User: The target is the flagellar assembly factor FliW, from Bacillota.

Target sequence: MIINSTRIGIIEVQEQELVHFPSGVVGLTDWQNAVVVPVPDLPLLNWLQFAHDPSAAFLLLDVQALYPDYRLEFAREQAQLGQDAKVYTIVKVPNGDFTQATTNLMAPIVIEPPASFSDKRQETSDPRRLAQQVILHDFNYPLRHPLFVEEAAC

Starting minibinder: EEEEEEELEEVLEEILEELRERFAKYGEEGREALEDAEEKIRRQFESLKKKGKSRKQIVKVLRVVLENQVDLFAIQIEKEKKKIRPLQ

The two are predicted to dock like this:
Amino acid sequence: MIINSTRIGIIEVQEQELVHFPSGVVGLTDWQNAVVVPVPDLPLLNWLQFAHDPSAAFLLLDVQALYPDYRLEFAREQAQLGQDAKVYTIVKVPNGDFTQATTNLMAPIVIEPPASFSDKRQETSDPRRLAQQVILHDFNYPLRHPLFVEEAAC
Amino acid sequence: EEEEEEELEEVLEEILEELRERFAKYGEEGREALEDAEEKIRRQFESLKKKGKSRKQIVKVLRVVLENQVDLFAIQIEKEKKKIRPLQ
Repeated sequence: MIINSTRIGIIEVQEQELVHFPSGVVGLTDWQNAVVVPVPDLPLLNWLQFAHDPSAAFLLLDVQALYPDYRLEFAREQAQLGQDAKVYTIVKVPNGDFTQATTNLMAPIVIEPPASFSDKRQETSDPRRLAQQVILHDFNYPLRHPLFVEEAAC
Repeated sequence: EEEEEEELEEVLEEILEELRERFAKYGEEGREALEDAEEKIRRQFESLKKKGKSRKQIVKVLRVVLENQVDLFAIQIEKEKKKIRPLQ
């Protein structure tokens, strides 16, 4: 399968690499099929490139790498996915200025791990990675958490 | 209960005001998208009320919807700019 991206170019994707949001992303019901592509030289960041529109993508942060106390287990449970699911938060970079970047800690995206070759093959006819954006109601995580905290120098 | 209903309506109006502010920089180009986003937020609000969700739950869901609608529109605007200027 081929997915075009205005940011990445042409992406050749195997079906087991496809990410599927059964109900779409929150408020974006048509955003159902995507691929995760690493950002070159930035190991904590990935593109979530949607298949339906070459311009439709989110920048994702591997949230545990920067926030080790982030409640990954609650995100996975709320998404009804396994405890080995990957948890990401969407990053916004206003005007391309990374010093102003924020991430949405309130509404993580949870994605099944890449298929291990024994588990997925035996138990499902759908090889795709299930995903969901969930909203963590029991916590006070912010919608726009700065990646670069500008501390007042004391 | 009647005070709780009024508090929920205040939440909705606060979120709709934020949405309008976020779209204000786009002027008339953003008007139809703003109307569509407002309708989606209102529909989500009514659905959450019928399900008996708390004020805190409703606020969180509607703010996430707002963020994602702003992202959708930003993508649409960039596409329209490219279509208008292909012959430069």

Expert: All structures and effects here come from computer prediction, with no lab measurement behind them.

User: In which direction does R22Y+N68V+D71Q+K79Y push binding?

Expert: Sharply downward, by prediction. In the parent sequence, Asn68 on helix 3 hydrogen-bonds to the target's Val26 backbone and Gln133, which valine's side chain cannot do. Binder Asp71 and Lys79 also give up the charges that pair with target Lys92 and Asp53. The variant has no reliable placement, so its new contacts are unknown.

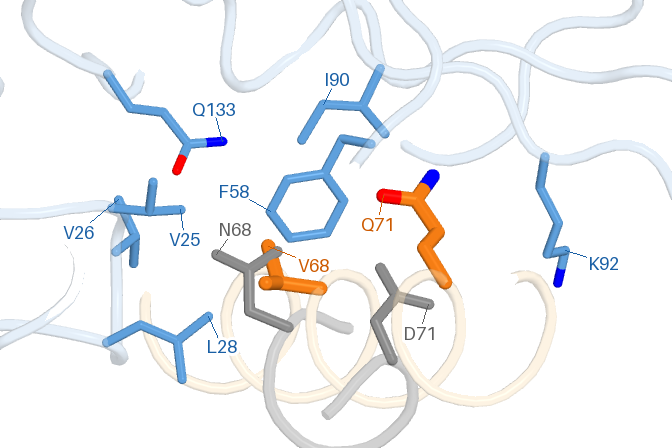
N68V and D71Q near target Val26, Lys92 and Gln133, with old side chains gray, new ones orange and target residues blue. In every panel, a dashed line is a polar contact in that particular model; the text follows the consensus of the predictions, so the two can differ.

User: Should Q57N+K60Y go into the affinity-maturation round?

Expert: No; it is predicted to undermine binding badly. On helix 3, the shorter Asn57 only grazes target His137. Tyr60 still lies against target Met106 and His137 but loses lysine's hydrogen bonds to the His137 and Phe139 backbone, suggesting this site wants a polar partner.

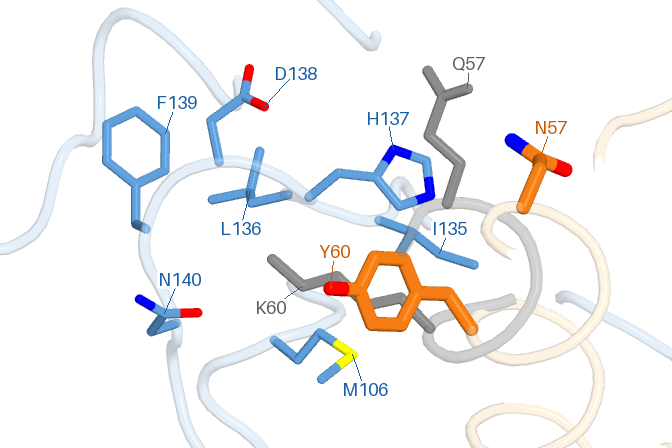
K60Y and Q57N beside target Met106, His137 and Phe139.

User: Does K60W+K79Y improve binding, or is it a liability?

Expert: It's a predicted liability. Binder Trp60 likewise keeps the packing without the hydrogen bonds. Tyr79 trades the salt bridge to target Asp53 for contact with target Arg7 and Trp47. The binder also shifts, and its Gln69 loses a hydrogen bond to the target's Gly27 backbone.

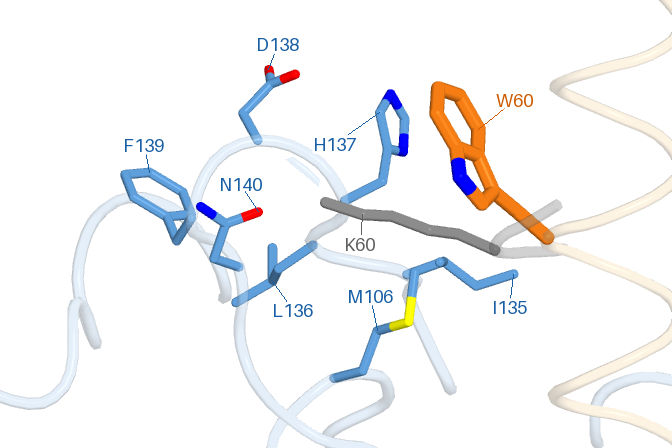
K60W beside target Met106, His137 and Phe139.

User: Should E18D+E67T+D71M+L72Y be considered a gain-of-binding variant?

Expert: No, it loses heavily in predicted binding. Binder Glu18, Glu67 and Asp71 give up their salt bridges to the target's basic patch, Lys92 and Arg144. Met71 rests on target Phe58 and Ile90, and Tyr72 keeps leucine's neighbors, but that packing apparently cannot replace the charge pairing.

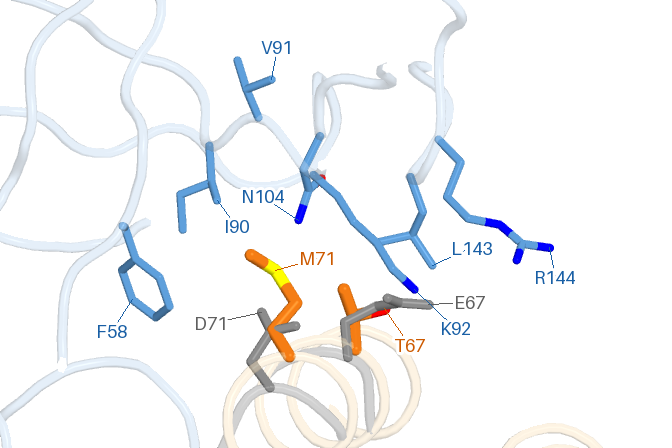
D71M and E67T near target Phe58, Ile90, Lys92 and Arg144.

User: Report the expected binding outcome of K60I+R63V+D71Y relative to the parent sequence.

Expert: Likely much impaired, with no dependable docking. The substitutions remove binder Lys60's hydrogen bonds, shorten the side chain that reaches target Leu143 from position 63, and cancel Asp71's pairing with target Lys92. Any of these could matter.

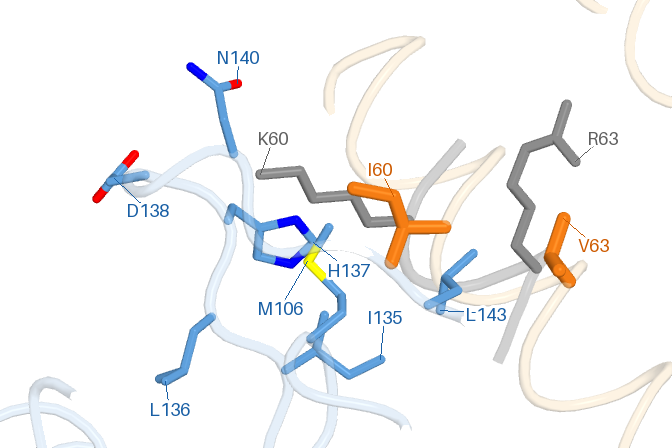
K60I and R63V near target Met106, His137 and Leu143.

User: Which way does V61W+I75N push binding?

Expert: Downward, in the prediction. Binder Trp61 keeps valine's contact with target Ile135 and adds Val26. Further along helix 3, Ile75 sits against target Trp31, Ser55 and Ala56, whereas Asn75 merely brushes Arg7 and Ser55. Losing that nonpolar packing is a plausible cause, though tryptophan's bulk may contribute.

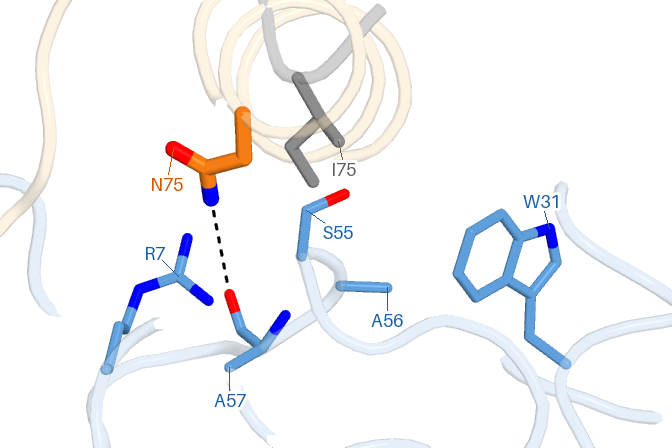
I75N near target Arg7, Trp31, Ser55 and Ala56.

User: Does Q57E+N68I+I75V+K79I belong in the affinity-maturation round?

Expert: No; predicted binding falls steeply, and no convincing complex forms. Binder Asn68 again gives way to a side chain unable to hydrogen-bond, which may be the shared problem with the N68V variant. However, Val75 also offers target Trp31 less surface, and the charges at binder positions 57 and 79 change.

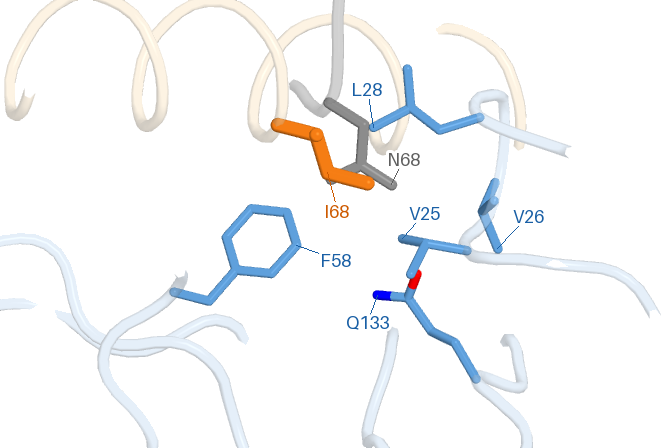
N68I near target Val26, Leu28 and Gln133.

User: Is R63M+V64Y+I75L an improvement or a liability?

Expert: A severe predicted liability, leaving the binder's position uncertain. Its Val64 normally nestles among target Val26, Ala107 and Ile135, where tyrosine is probably too large. The milder substitutions facing target Leu143 and Trp31 cannot be judged separately.

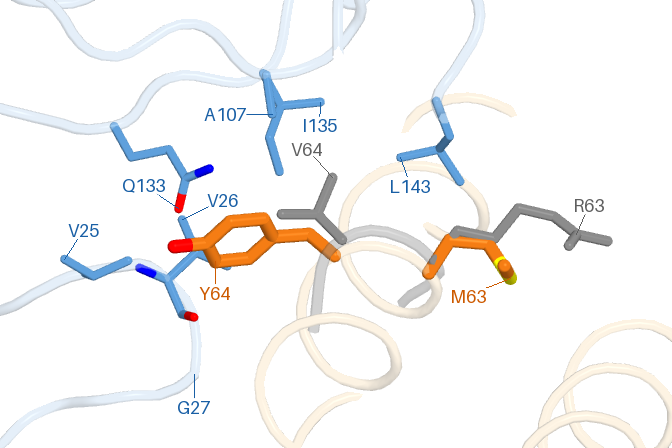
V64Y and R63M near target Val26, Ala107, Ile135 and Leu143, with the variant laid onto the parent's pose.

User: Does R22Q+K40D+Q57R+E67D count as a gain-of-binding variant?

Expert: No, it is predicted to lose binding. Binder Gln22 removes a positive charge near target Lys92 and Arg144, Asp67 keeps the salt bridges to them, and Arg57 still meets target His137. Asp40, on helix 2, loses only a faint touch on target Gly27. These contacts do not explain the decline.

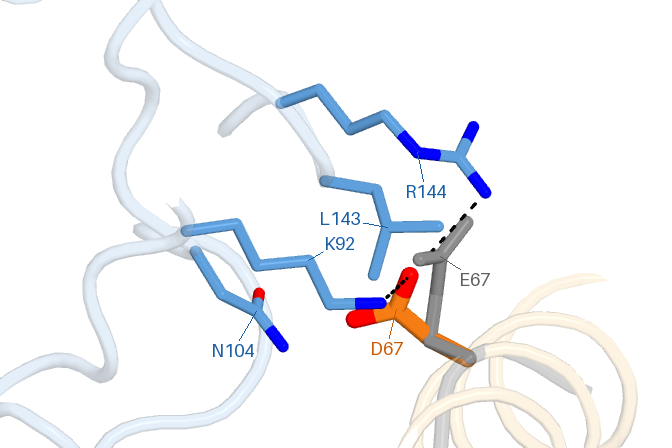
E67D beside target Lys92, Leu143 and Arg144.

User: What is the expected outcome of E67W+N68E+L72N relative to the parent sequence?

Expert: Binding is likely far weaker, and no trustworthy arrangement emerges. Binder Trp67 cannot form glutamate's salt bridges, and Glu68 lacks the amide that donates a hydrogen bond to the target backbone. Asn72 puts a polar group where leucine meets the target's hydrophobic Leu28 and Trp31.

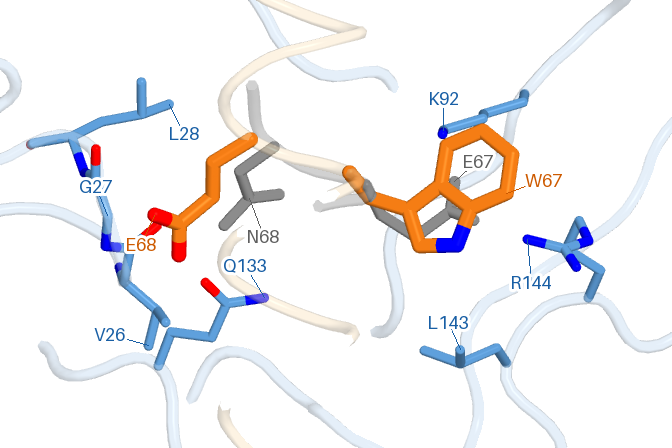
N68E and E67W near target Val26, Lys92, Gln133 and Arg144, with the variant laid onto the parent's pose.

User: In which direction does Q69N+K79E push binding?

Expert: Nowhere; predicted binding stays about level, so the parent sequence stands. Binder Asn69 loses the hydrogen bond to target Gly27, and Glu79 loses the salt bridge to target Asp53. The binder shifts, and its Asp71 parts from target Lys92 and Phe58. These links seem dispensable here, perhaps offset by new packing against target Val26 and Arg144.

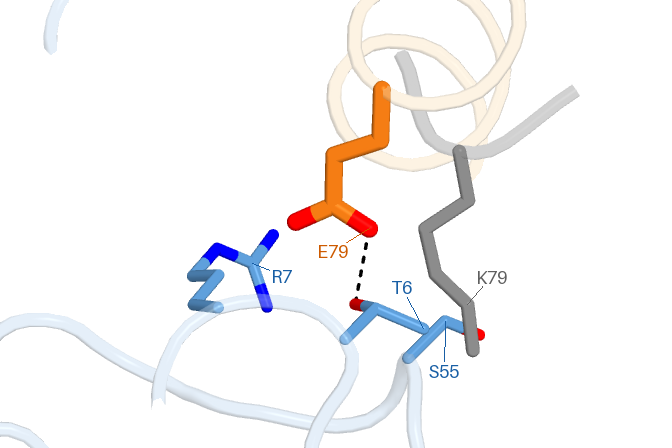
K79E near target Thr6, Arg7 and Ser55, with the old binder laid onto the new pose.

User: Should V61E+E67W+I75M go into the affinity-maturation round?

Expert: No; it is expected to damage binding greatly, and the binder finds no clear seat. Its Glu61 brings a charge to the site facing hydrophobic target Ile135, while Trp67 again removes the acid serving target Lys92 and Arg144. Either could mask whatever Met75 does.

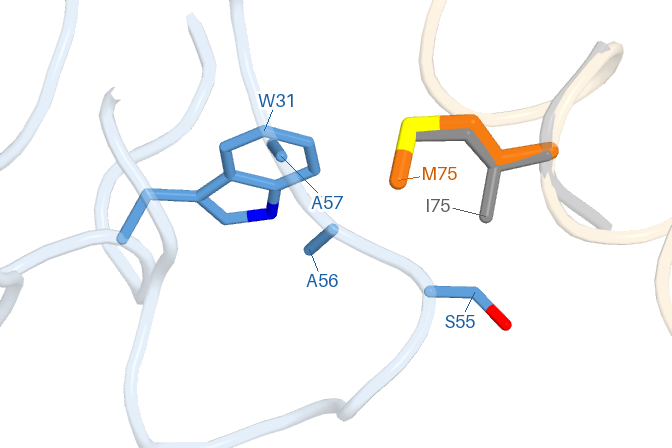
I75M near target Trp31, Ser55 and Ala56, with the variant laid onto the parent's pose.

User: Does E18Q+R22K+K60E improve binding, or is it a liability?

Expert: It improves predicted binding and becomes the parent sequence. Binder Glu60 stays against target Met106 and hydrogen-bonds to His137, while binder Lys56 picks up the bond to the His137 backbone. On helix 1, Gln18 gives up the salt bridge to target Arg144, and Lys22 remains near Arg144 but clear of target Lys92. Better hydrogen bonding and less repulsion may both help.

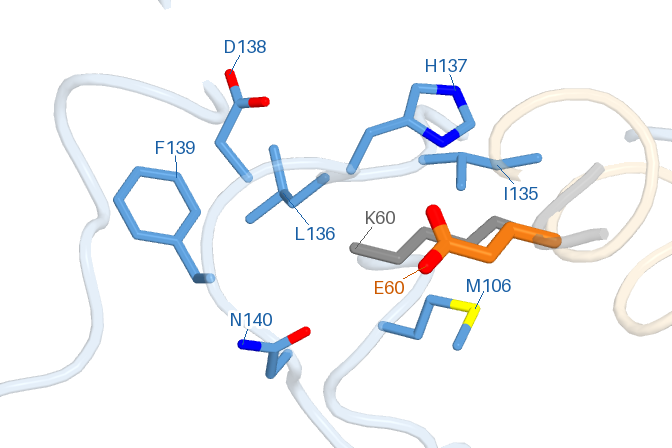
K60E beside target Met106, His137 and Phe139.

User: Should E2G+K40E+E60D+L87F be considered a gain-of-binding variant?

Expert: Yes, it gains predicted binding, and all the substitutions carry forward. Binder Glu40 settles against target Gly27, which lysine only skimmed, and Asp60 keeps glutamate's contacts with a shorter, less flexible side chain. Neither Gly2 nor Phe87, in the binder's tail, contacts the target consistently here. The source of the gain is unclear.

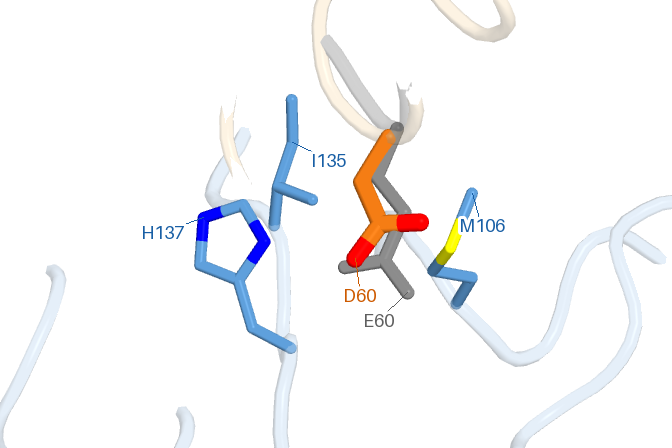
E60D beside target Met106, Ile135 and His137.

User: Report the expected binding outcome of Q44Y+K56R+K82N against the parent sequence.

Expert: Likely impaired. On helix 2, Tyr44 turns a glancing contact with target Gly27 into packing and a hydrogen bond. But binder Arg56 loses lysine's bond to the target's His137 backbone, which may outweigh that. Binder position 82, in a loop, has no lasting contact either way.

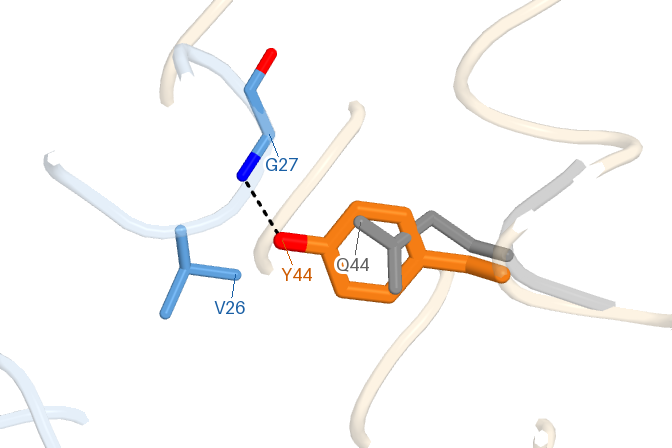
Q44Y beside target Val26 and Gly27.

User: Which way does L72A+I75M push binding?

Expert: Upward, by prediction, making this the new parent sequence. Binder Ala72 still touches target Leu28 and Trp31. Met75 keeps target Trp31 and Ala56, leaves Ser55, and reaches Ala57 and Phe58. A smaller neighbor one helical turn away may let the flexible methionine settle in. Its earlier poor showing came with Glu61 and Trp67, and neither present substitution is tested alone.

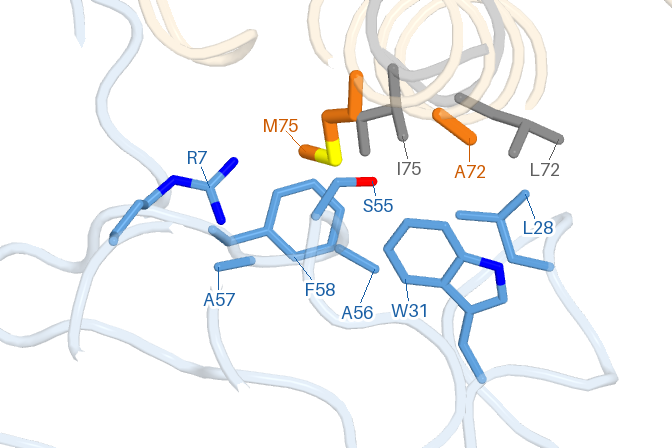
I75M and L72A near target Leu28, Trp31, Ala57 and Phe58.

User: Does L48A+Q88P belong in the affinity-maturation round?

Expert: Optional; predicted binding is about the same, and the parent sequence stays. Binder position 48, on helix 2, makes no regular target contact with either residue. The terminal Pro88 forfeits only a fleeting contact with target Gly96.

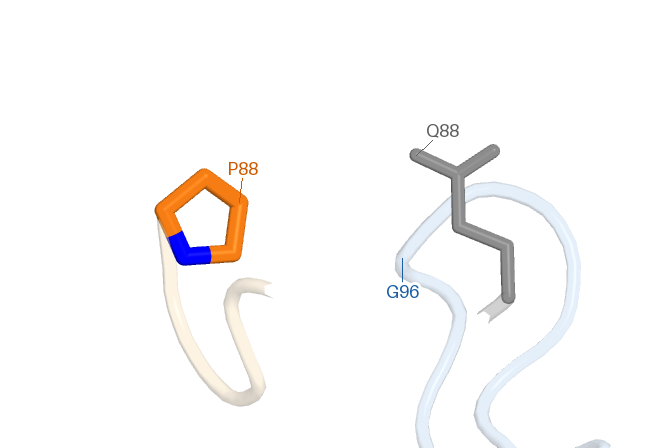
Q88P near target Gly96, with the old binder laid onto the new pose.

User: Is R63K+M75Y+K79Q+F87R an improvement or a liability?

Expert: A predicted liability. Binder Lys63 still meets target Leu143, and Gln79 exchanges the Asp53 salt bridge for a hydrogen bond to target Thr6. Tyr75 bonds to the target's Val91 backbone but abandons methionine's packing. Phe87, which in this parent lies against target Trp47 and Leu59, becomes an arginine with no stable contact. The lost hydrophobic packing is the likeliest cause.

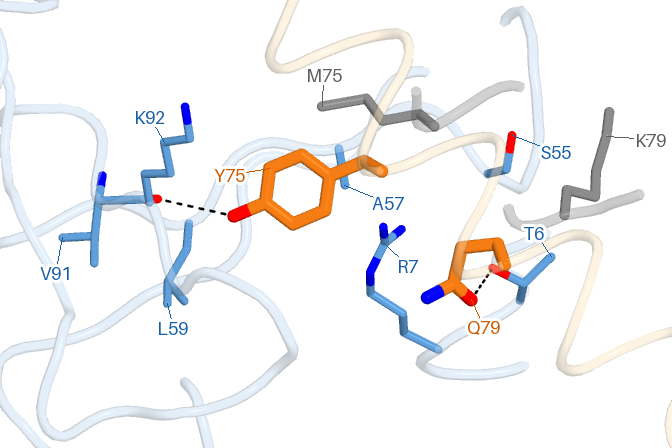
M75Y and K79Q near target Thr6, Arg7, Ala57 and Val91.

User: Which design comes out best, and what does FliW want from a binder?

Expert: The best carries E2G+E18Q+R22K+K40E+K60D+L72A+I75M+L87F. Its modelled interface is confident, and its predicted binding is far better than the start's.

Final sequence: EGEEEEELEEVLEEILEQLREKFAKYGEEGREALEDAEEEIRRQFESLKKKGKSRKQIVDVLRVVLENQVDAFAMQIEKEKKKIRPFQ

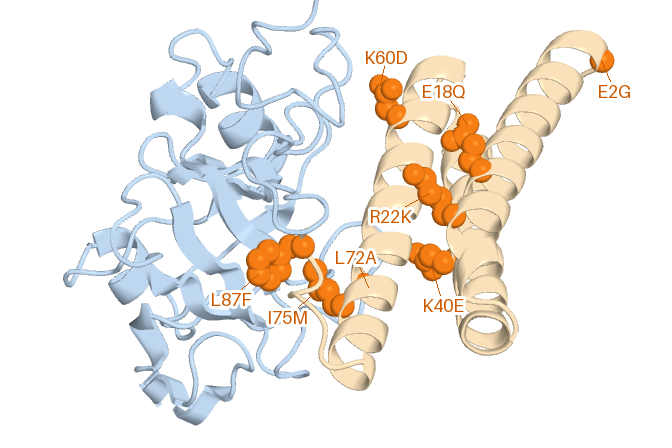
The whole final complex, with the target pale blue, the binder pale orange and side chains that differ from the start as orange spheres.

Helix 3 carries the interface, though grouped substitutions make each position's role an inference. At its center, the predictions favor small hydrophobic residues, Val61 and Val64, against the target's Val26, Ala107 and Ile135 patch. They also favor Asn68, hydrogen-bonded to target Val26 and Gln133, and Glu67 facing target Lys92 and Arg144, supported by Asp71.

At one end, target His137 appears to want polar partners: an acid at binder position 60, with Lys56 bonding to the backbone. At the other, the binder's small Ala72 and flexible Met75 suit target Leu28, Trp31 and Phe58, while its Phe87 covers target Trp47 and Leu59. Binder positions 48, 69, 79 and 88 look more tolerant.

The predictions argue against aromatic or aliphatic residues at binder position 60, bulk or charge at 61, bulk at 64, replacing Asn68, removing the acid at 67, and asparagine or tyrosine at 75.